Mutations in a minibinder against a Plasmodiophora brassicae glutaredoxin domain-containing protein

The target was a glutaredoxin domain-containing protein from Plasmodiophora brassicae.

Target sequence: MGSSSSKVQLTPEQVTDQYIKSAFIVMFSRTWCLYCKRLKKLLRQLNVDVAIIEVNKHENGSAIMNVLPSISGCQTTPQLFVGGQFVGGSDDVHRLHAEGKFLPLIEERRSSWNK

Starting binder: NEEAEELAKDFRKLSPELLEDLVDNMIKMAKEPFAEEEPREFFEEIYHVAEEELKKNPGAEFLKELKESLRRAIEKASPEELYEMIKEIAKMLQ

Folding the sequences together gives this model.
């Protein structure tokens, strides 16, 4: 047994960690968020696959957003995680890209993730 | 609604790229069911965007006007009123 059924009592922190680690690249987003739209456009341009969690439509979204600041230090959306580790919001990722550091960061973490 | 018309007038003065992105997101919000406070959170994000734009262009009086109009709506309007304003603005800007 041990599955996460409706009777399992995971803490909000445990649930959020599961979402952060649910894919190699995860973005916490809101469907109406301008900065989220900008980051999605950049990721599409770079052909970066991302699992998007729209916290304004997700049943656990409020709990996730309450926990995320303790993990990332960031209270807003978007929040991008690569390999289970926080990278930043829209401005941070755009800055990393402009410095030529974003794609190398992804490939470095992909090696560890896949092993 | 007169407040929605004022906001739409100021939004039209934004750069074309920013306006296009904003309108697209307003249309998305207008078409979907929302949690009670999402319309307020949406306007709060636009207020923050206007602050950042004003830092880039401190002499832009329309941005100061936009911020004040948003602040009034955020403070005074009910969630339902904010949602109706978003729908009206989206129609005006489409």
């Amino acid at each position: 047994m041990g599955s996460s059924s409706s009777k399992v009592q995971l803490t909000p922190e445990q649930v959020t960690d599961q979402y952060i680690k649910s894919a190699f690249i995860v973005m916490f987003s809101r469907t109406w968020c301008l900065y989220c739209k900008r980051l999605k456009k950049l990721l599409r341009q770079l052909n970066v696959d991302v699992a998007i969690i729209e916290v304004n439509k997700h049943e656990n979204g409020s709990a996730i957003m309450n926990v995320l600041p303790s993990i990332s230090g960031c209270q807003t959306t978007p929040q991008l995680f690569v390999g289970g580790q926080f990278v930043g919001g829209s401005d941070d990722v755009h800055r990393l890209h402009a410095e030529g550091k974003f794609l190398p960061l992804i490939e470095e973490r992909r090696s560890s993730w896949n092993k | 609604n007169e407040e929605a018309e004022e906001l739409a007038k100021d939004f039209r003065k934004l750069s074309p790229e920013l306006l296009e992105d904003l309108v697209d997101n307003m249309i998305k919000m207008a078409k979907e069911p929302f949690a009670e406070e999402e319309p307020r959170e949406f306007f709060e994000e636009i207020y923050h965007v206007a602050e950042e734009e004003l830092k880039k262009n401190p002499g832009a009086e329309f941005l100061k006007e936009l911020k004040e109009s948003l602040r009034r709506a955020i403070e005074k309007a009910s969630p339902e009123e904010l949602y109706e304003m978003i729908k009206e603005i989206a129609k005006m800007l489409q």

All structures and mutation effects were predicted computationally, not measured.

1. Applied to the starting binder, the first template, Glu17→Gln, Phe42→Met and Glu45→Ala strongly disfavored predicted binding. Phe42 had rested against target Trp32, while Glu45 had lain along target Trp32 to Tyr35 and hydrogen-bonded to the Leu34 backbone. Glu17 had no stable contact. The variant could not be placed reliably, plausibly because the Phe42 or Glu45 contacts were disturbed.

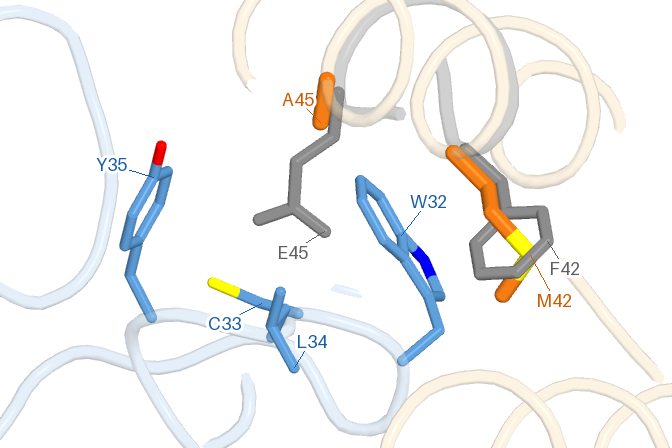
Glu45→Ala and Phe42→Met on the template's pose, with old side chains gray, new ones orange and target Trp32 to Tyr35 blue. Each close-up shows one of several predicted models, with close polar atoms joined by dashes; the description keeps to bonds found in a majority of the models.

2. For Asp24→Gln with Val49→Lys, the prediction was far worse, with no dependable binding position. Asp24 had formed a salt bridge with target Lys37, and Val49 had contacted target Leu34 and Tyr35. Either losing the acid or placing a charge beside hydrophobic residues could have been responsible.

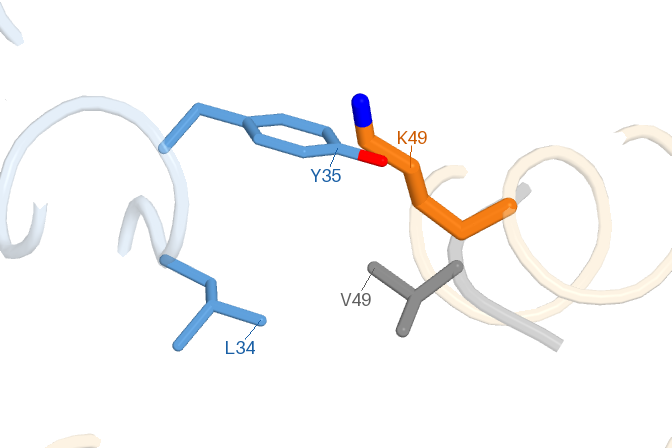
Val49→Lys on the template's pose, beside target Leu34 and Tyr35.

3. Asp24→Asn with Phe42→Pro greatly weakened the modelled interaction, leaving the binder's placement uncertain. The pair removed the charge facing target Lys37 and the ring against target Trp32. Proline may also have distorted the binder's third helix.

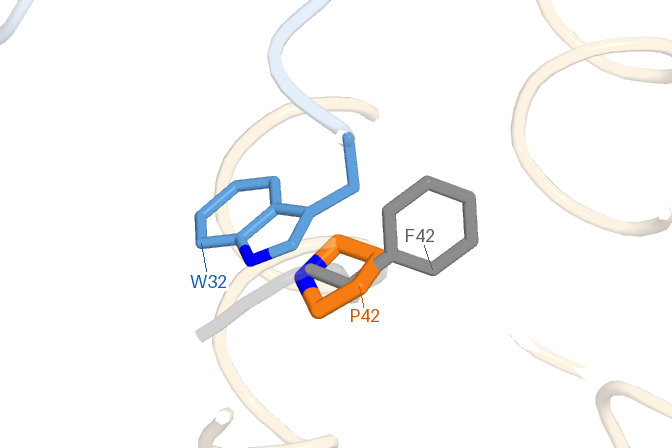
Phe42→Pro on the template's pose, beside target Trp32.

4. Predicted affinity for Lys28→Glu was improved. Lys28, on the second helix, had sat near target Lys37, so reversing its charge probably relieved repulsion; the glutamate only grazed target Thr31. Elsewhere, binder Glu52 gained packing and a hydrogen bond with target Tyr35 and a salt bridge with target Arg38, while binder Asp24 lost its bridge. This variant became the template.

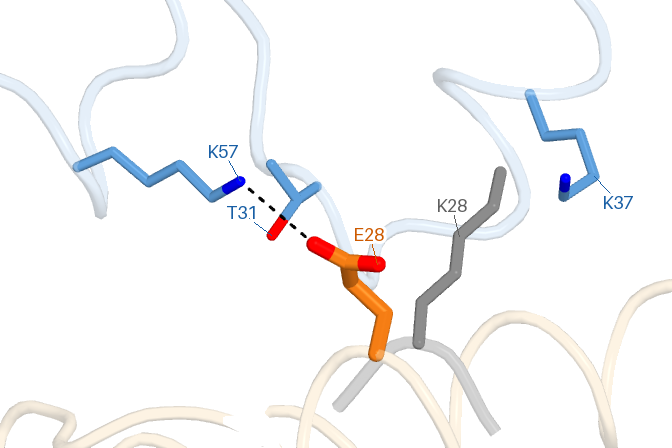
Lys28→Glu with target Thr31, Lys37 and Lys57.

5. Applied to the new template, Val49→Asn strongly disfavored computed binding, and no reliable complex emerged. Valine had leaned on target Tyr35, whose ring presumably suited a nonpolar neighbor better than a small amide.

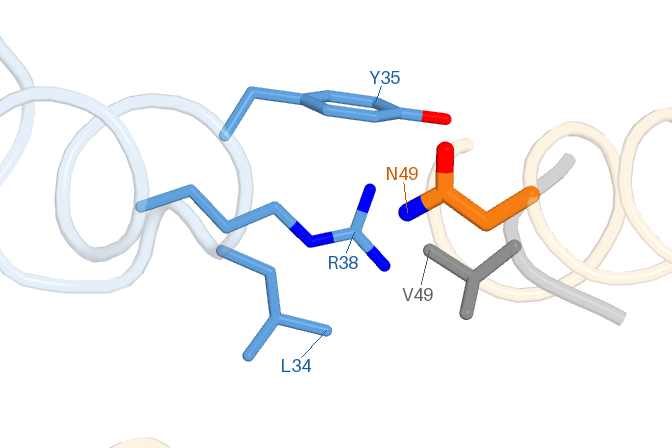
Val49→Asn on the template's pose, near target Leu34, Tyr35 and Arg38.

6. For Leu22→Tyr, Asn25→Thr and Glu38→Leu, the prediction was far worse, without a credible docking position. Asn25 and Glu38 had both hydrogen-bonded to target Trp32, the former to its backbone, whereas Leu22 had only brushed target Leu34. Lost hydrogen bonds were a plausible cause, as was the bulk of tyrosine.

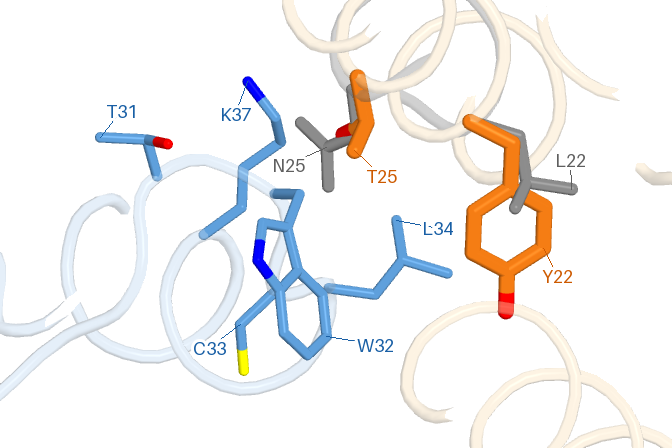
Asn25→Thr and Leu22→Tyr on the template's pose, with target Trp32, Leu34 and Lys37.

7. Leu22→Ile, Met29→Ile and Val49→Leu greatly weakened the predicted interaction. The isoleucines kept their predecessors' contacts, but Leu49 only skimmed target Leu34, Tyr35 and Arg38. Binder Asp21 lost its packing against target Lys37 and its salt bridge to target Lys41, although binder Glu28 gained a hydrogen bond to target Thr31. Conserving hydrophobicity was apparently insufficient when shapes changed.

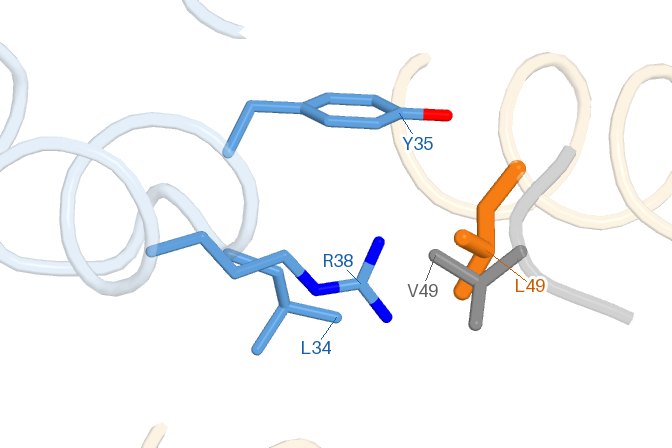
Val49→Leu with target Leu34, Tyr35 and Arg38.

8. Expected affinity for Leu18→Phe with Asn25→Asp was severely compromised. Phe18 settled against target Leu34, and Asp25 paired with target Lys37 but lacked asparagine's hydrogen bond to the target Trp32 backbone. The binder shifted, and its Asp21 and Glu32 lost their salt bridges to target Lys41 and Lys57, respectively. These losses seemingly outweighed the new contacts.

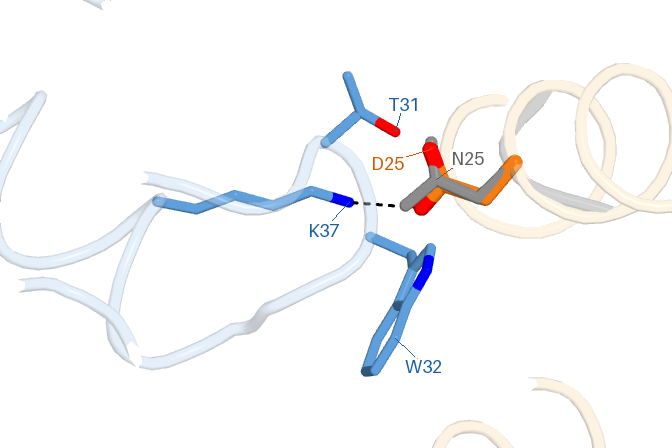
Asn25→Asp with target Thr31, Trp32 and Lys37, the old binder overlaid on the new pose.

9. Applied alone, Glu17→Phe strongly disfavored predicted binding. Glutamate had made glancing contact with target Lys41, and phenylalanine found no lasting partner. Binder Glu45 lost packing against target Leu34 and Tyr35, while binder Asp21 traded packing on target Lys37 for Leu34. Longer-range charge attraction may have mattered, but the slight original contact did not explain so large an effect.

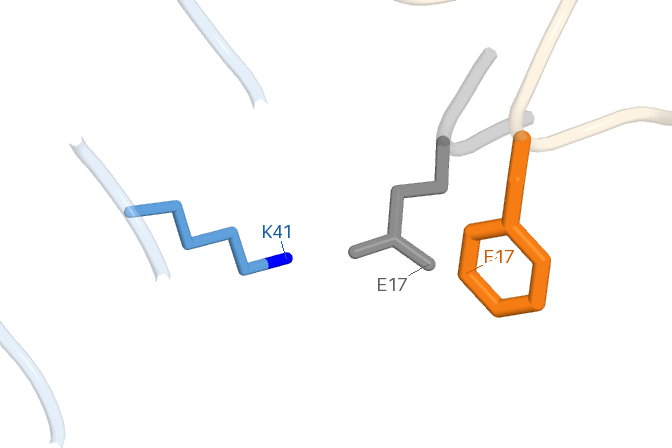
Glu17→Phe with target Lys41.

10. For Glu32→Asn, Glu38→Phe and Glu45→Ile, the prediction was far worse, and the binding position was unresolved. The glutamates had supplied, respectively, a salt bridge to target Lys57, a hydrogen bond to target Trp32 and another to the target Leu34 backbone. None of the new side chains could reproduce its predecessor's bond.

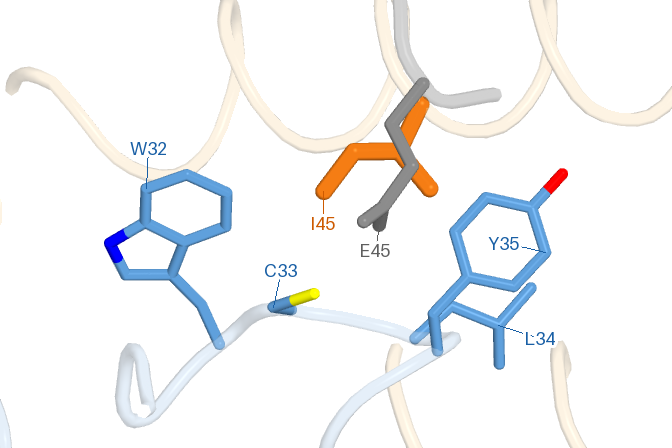
Glu45→Ile with target Trp32, Cys33, Leu34 and Tyr35.

11. Glu52→Val weakened the modelled interaction. The short, neutral valine scarcely reached target Tyr35, giving up both the hydrogen bond to it and the salt bridge with target Arg38. New packing by binder Asp21, Asp24 and Phe34 apparently did not compensate.

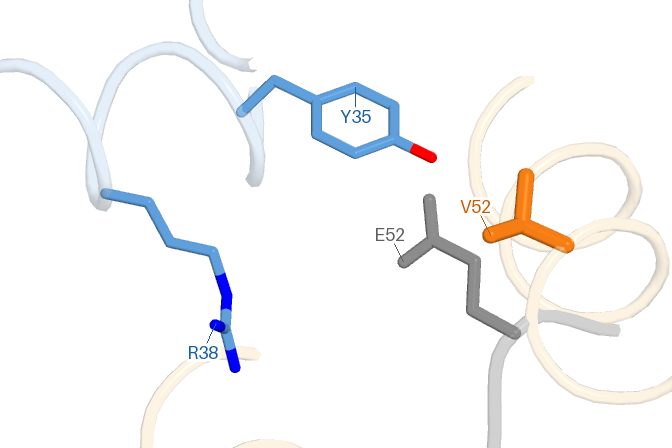
Glu52→Val with target Tyr35 and Arg38.

12. Predicted affinity for Asp24→Glu with Asn25→Ser was improved. Glu24 formed a salt bridge with target Lys37, which the shorter aspartate had hardly reached in the template. Ser25 preserved both the packing against target Trp32 and the hydrogen bond to its backbone. The restored bridge was a plausible cause, though neither mutation was tested alone. Both entered the template.

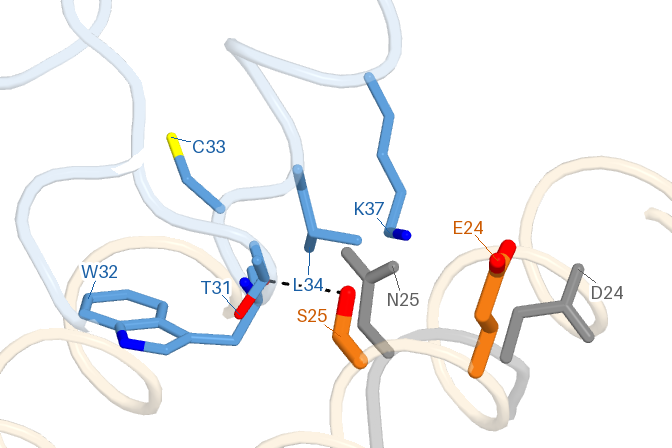
Asn25→Ser and Asp24→Glu with target Trp32, Leu34 and Lys37.

13. Applied to this template, Ser25→Thr with Glu28→Trp disfavored computed binding. Thr25 still touched target Trp32 but lost the backbone hydrogen bond, perhaps because its methyl group reoriented the hydroxyl. Trp28 did not retain glutamate's light contacts with target Thr31 and Lys57. Binder Glu52 also lost its bonds to target Tyr35 and Arg38.

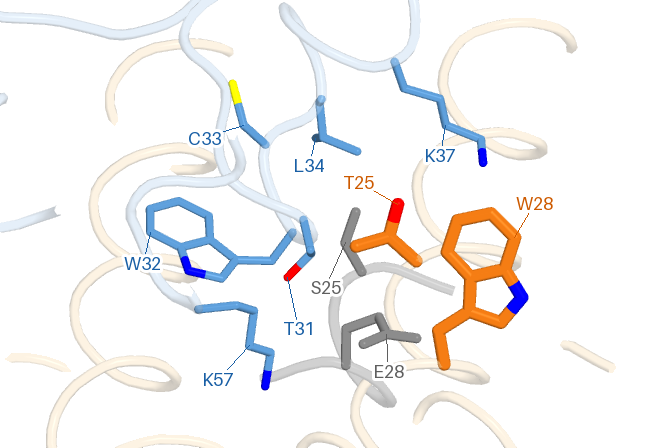
Ser25→Thr and Glu28→Trp with target Thr31, Trp32, Lys37 and Lys57.

14. For Ala35→Glu, Phe42→Leu and Glu45→Gln, the prediction was better. Leu42 contacted target Leu34 as well as Trp32, and Gln45 kept the hydrogen bond to the target Leu34 backbone without bringing a charge to this largely nonpolar patch. Binder position 35, in a loop, had no stable contact before or after. Binder Glu28 gained packing against target Trp32, while target Tyr35 lost its packing with binder Val49 and hydrogen bond with binder Glu52. All three mutations were carried forward.

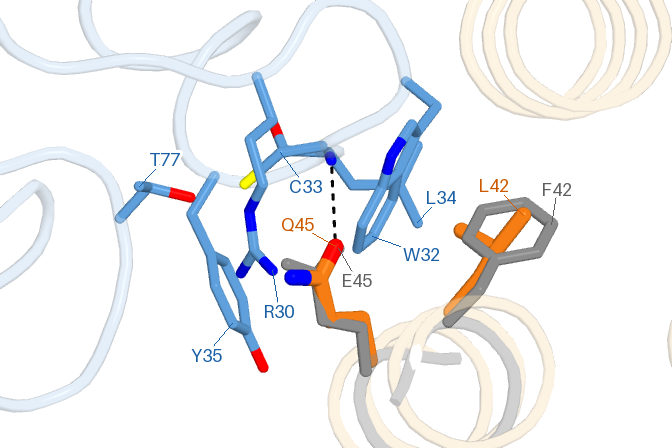
Glu45→Gln and Phe42→Leu with target Trp32, Cys33, Leu34 and Tyr35.

15. Glu5→Ala with Val49→Phe left the predicted interaction essentially unchanged. Binder position 5 made no stable target contact in either form. Phe49 lay against target Leu34, Tyr35 and Arg38, where valine now made only marginal contact, but the added packing brought no evident benefit. The template was retained.

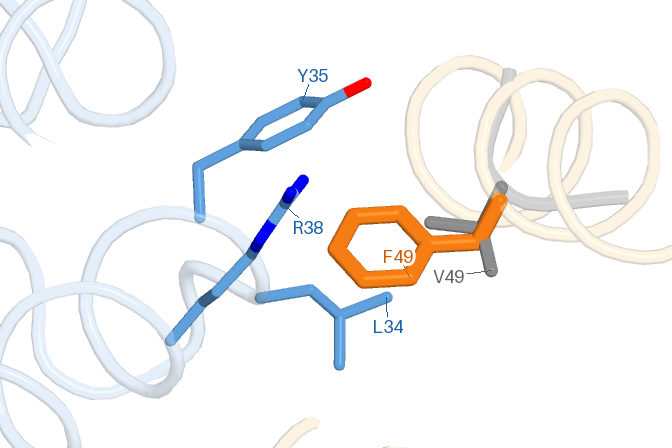
Val49→Phe with target Leu34, Tyr35 and Arg38.

16. Expected affinity for Leu42→Phe with Gln45→Glu was compromised. This reversion kept binder Glu35, suggesting that the gain in step 14 depended on Leu42, Gln45 or both. Local contacts explained little: Phe42 still met target Trp32 and Leu34, and Glu45 kept the backbone hydrogen bond. Binder Glu28 and Glu41 lost packing against target Thr31 and Trp32, respectively, although binder Glu52 regained its bond to target Tyr35.

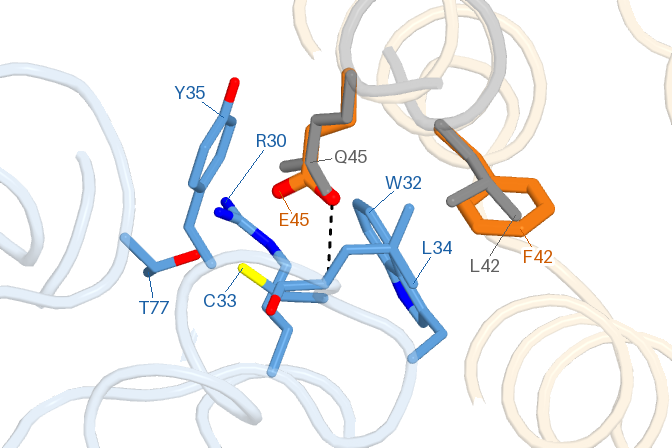
Gln45→Glu and Leu42→Phe with target Trp32, Cys33, Leu34 and Tyr35.

17. Applied to the same template, Glu32→Ala, Gln45→Glu and Glu52→Leu strongly disfavored modelled binding. Glu45 still bonded to the target Leu34 backbone, but Ala32 and Leu52 forfeited the salt bridges to target Lys57 and Arg38 and found no other partners. Those losses probably contributed, though the effect of Glu45 could not be separated.

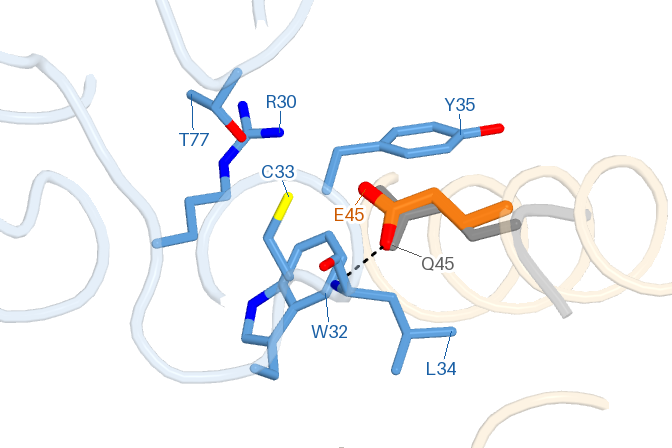
Gln45→Glu with target Trp32, Cys33, Leu34 and Tyr35.

18. For Glu38→Leu, the prediction was worse. Leucine stayed against target Trp32 but could not hydrogen-bond to it as glutamate had, suggesting that this tryptophan benefited from a polar partner in addition to nonpolar cover.

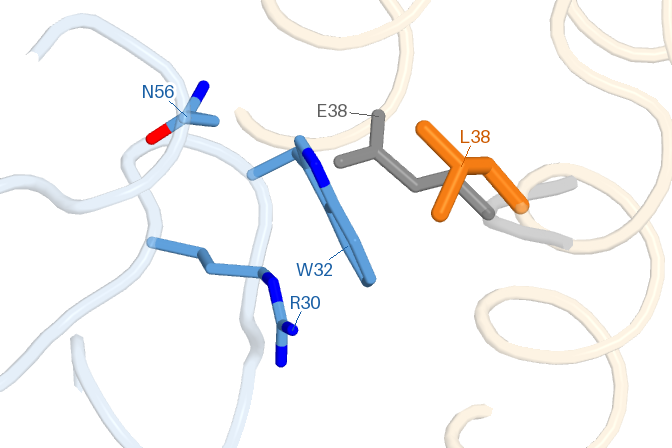
Glu38→Leu with target Arg30, Trp32 and Asn56.

The best design came from step 14 and carried Asp24→Glu, Asn25→Ser, Lys28→Glu, Ala35→Glu, Phe42→Leu and Glu45→Gln. Its interface was modelled with confidence, and its predicted binding was far better than that of the starting binder.

Final binder: NEEAEELAKDFRKLSPELLEDLVESMIEMAKEPFEEEEPRELFEQIYHVAEEELKKNPGAEFLKELKESLRRAIEKASPEELYEMIKEIAKMLQ

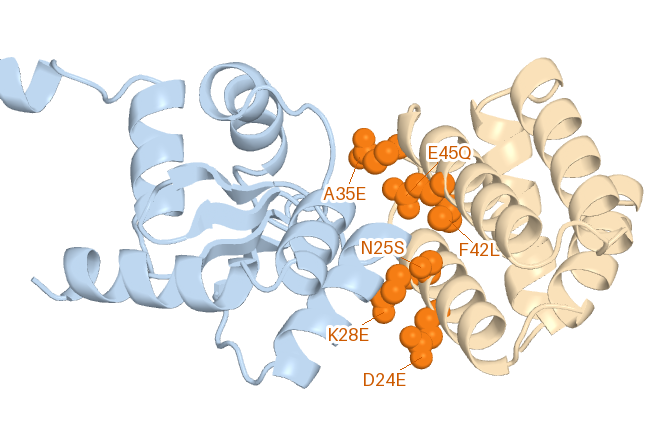
The final complex, with the target pale blue, the binder pale orange and mutated side chains as orange spheres.

The predictions favored a binder that surrounded target Trp32 and met the nearby basic residues with acids. Around the tryptophan, they favored a small hydrogen-bonding side chain at binder position 25 (serine), a hydrogen-bond acceptor at 38 (glutamate) and nonpolar packing from Met29 and Leu42. The last was paired with a neutral Gln45 bonded to the target Leu34 backbone. Binder Asp21, Glu24, Glu32, Glu41 and Glu52 formed salt bridges with target Lys41, Lys37, Lys57, Arg30 and Arg38, respectively. Single mutations argued against lysine at binder position 28, asparagine at 49, and hydrophobic replacements for Glu17, Glu38 or Glu52. Combined mutations argued, less conclusively, against threonine or aspartate at 25, proline at 42, nonpolar residues at 45 and lysine at 49.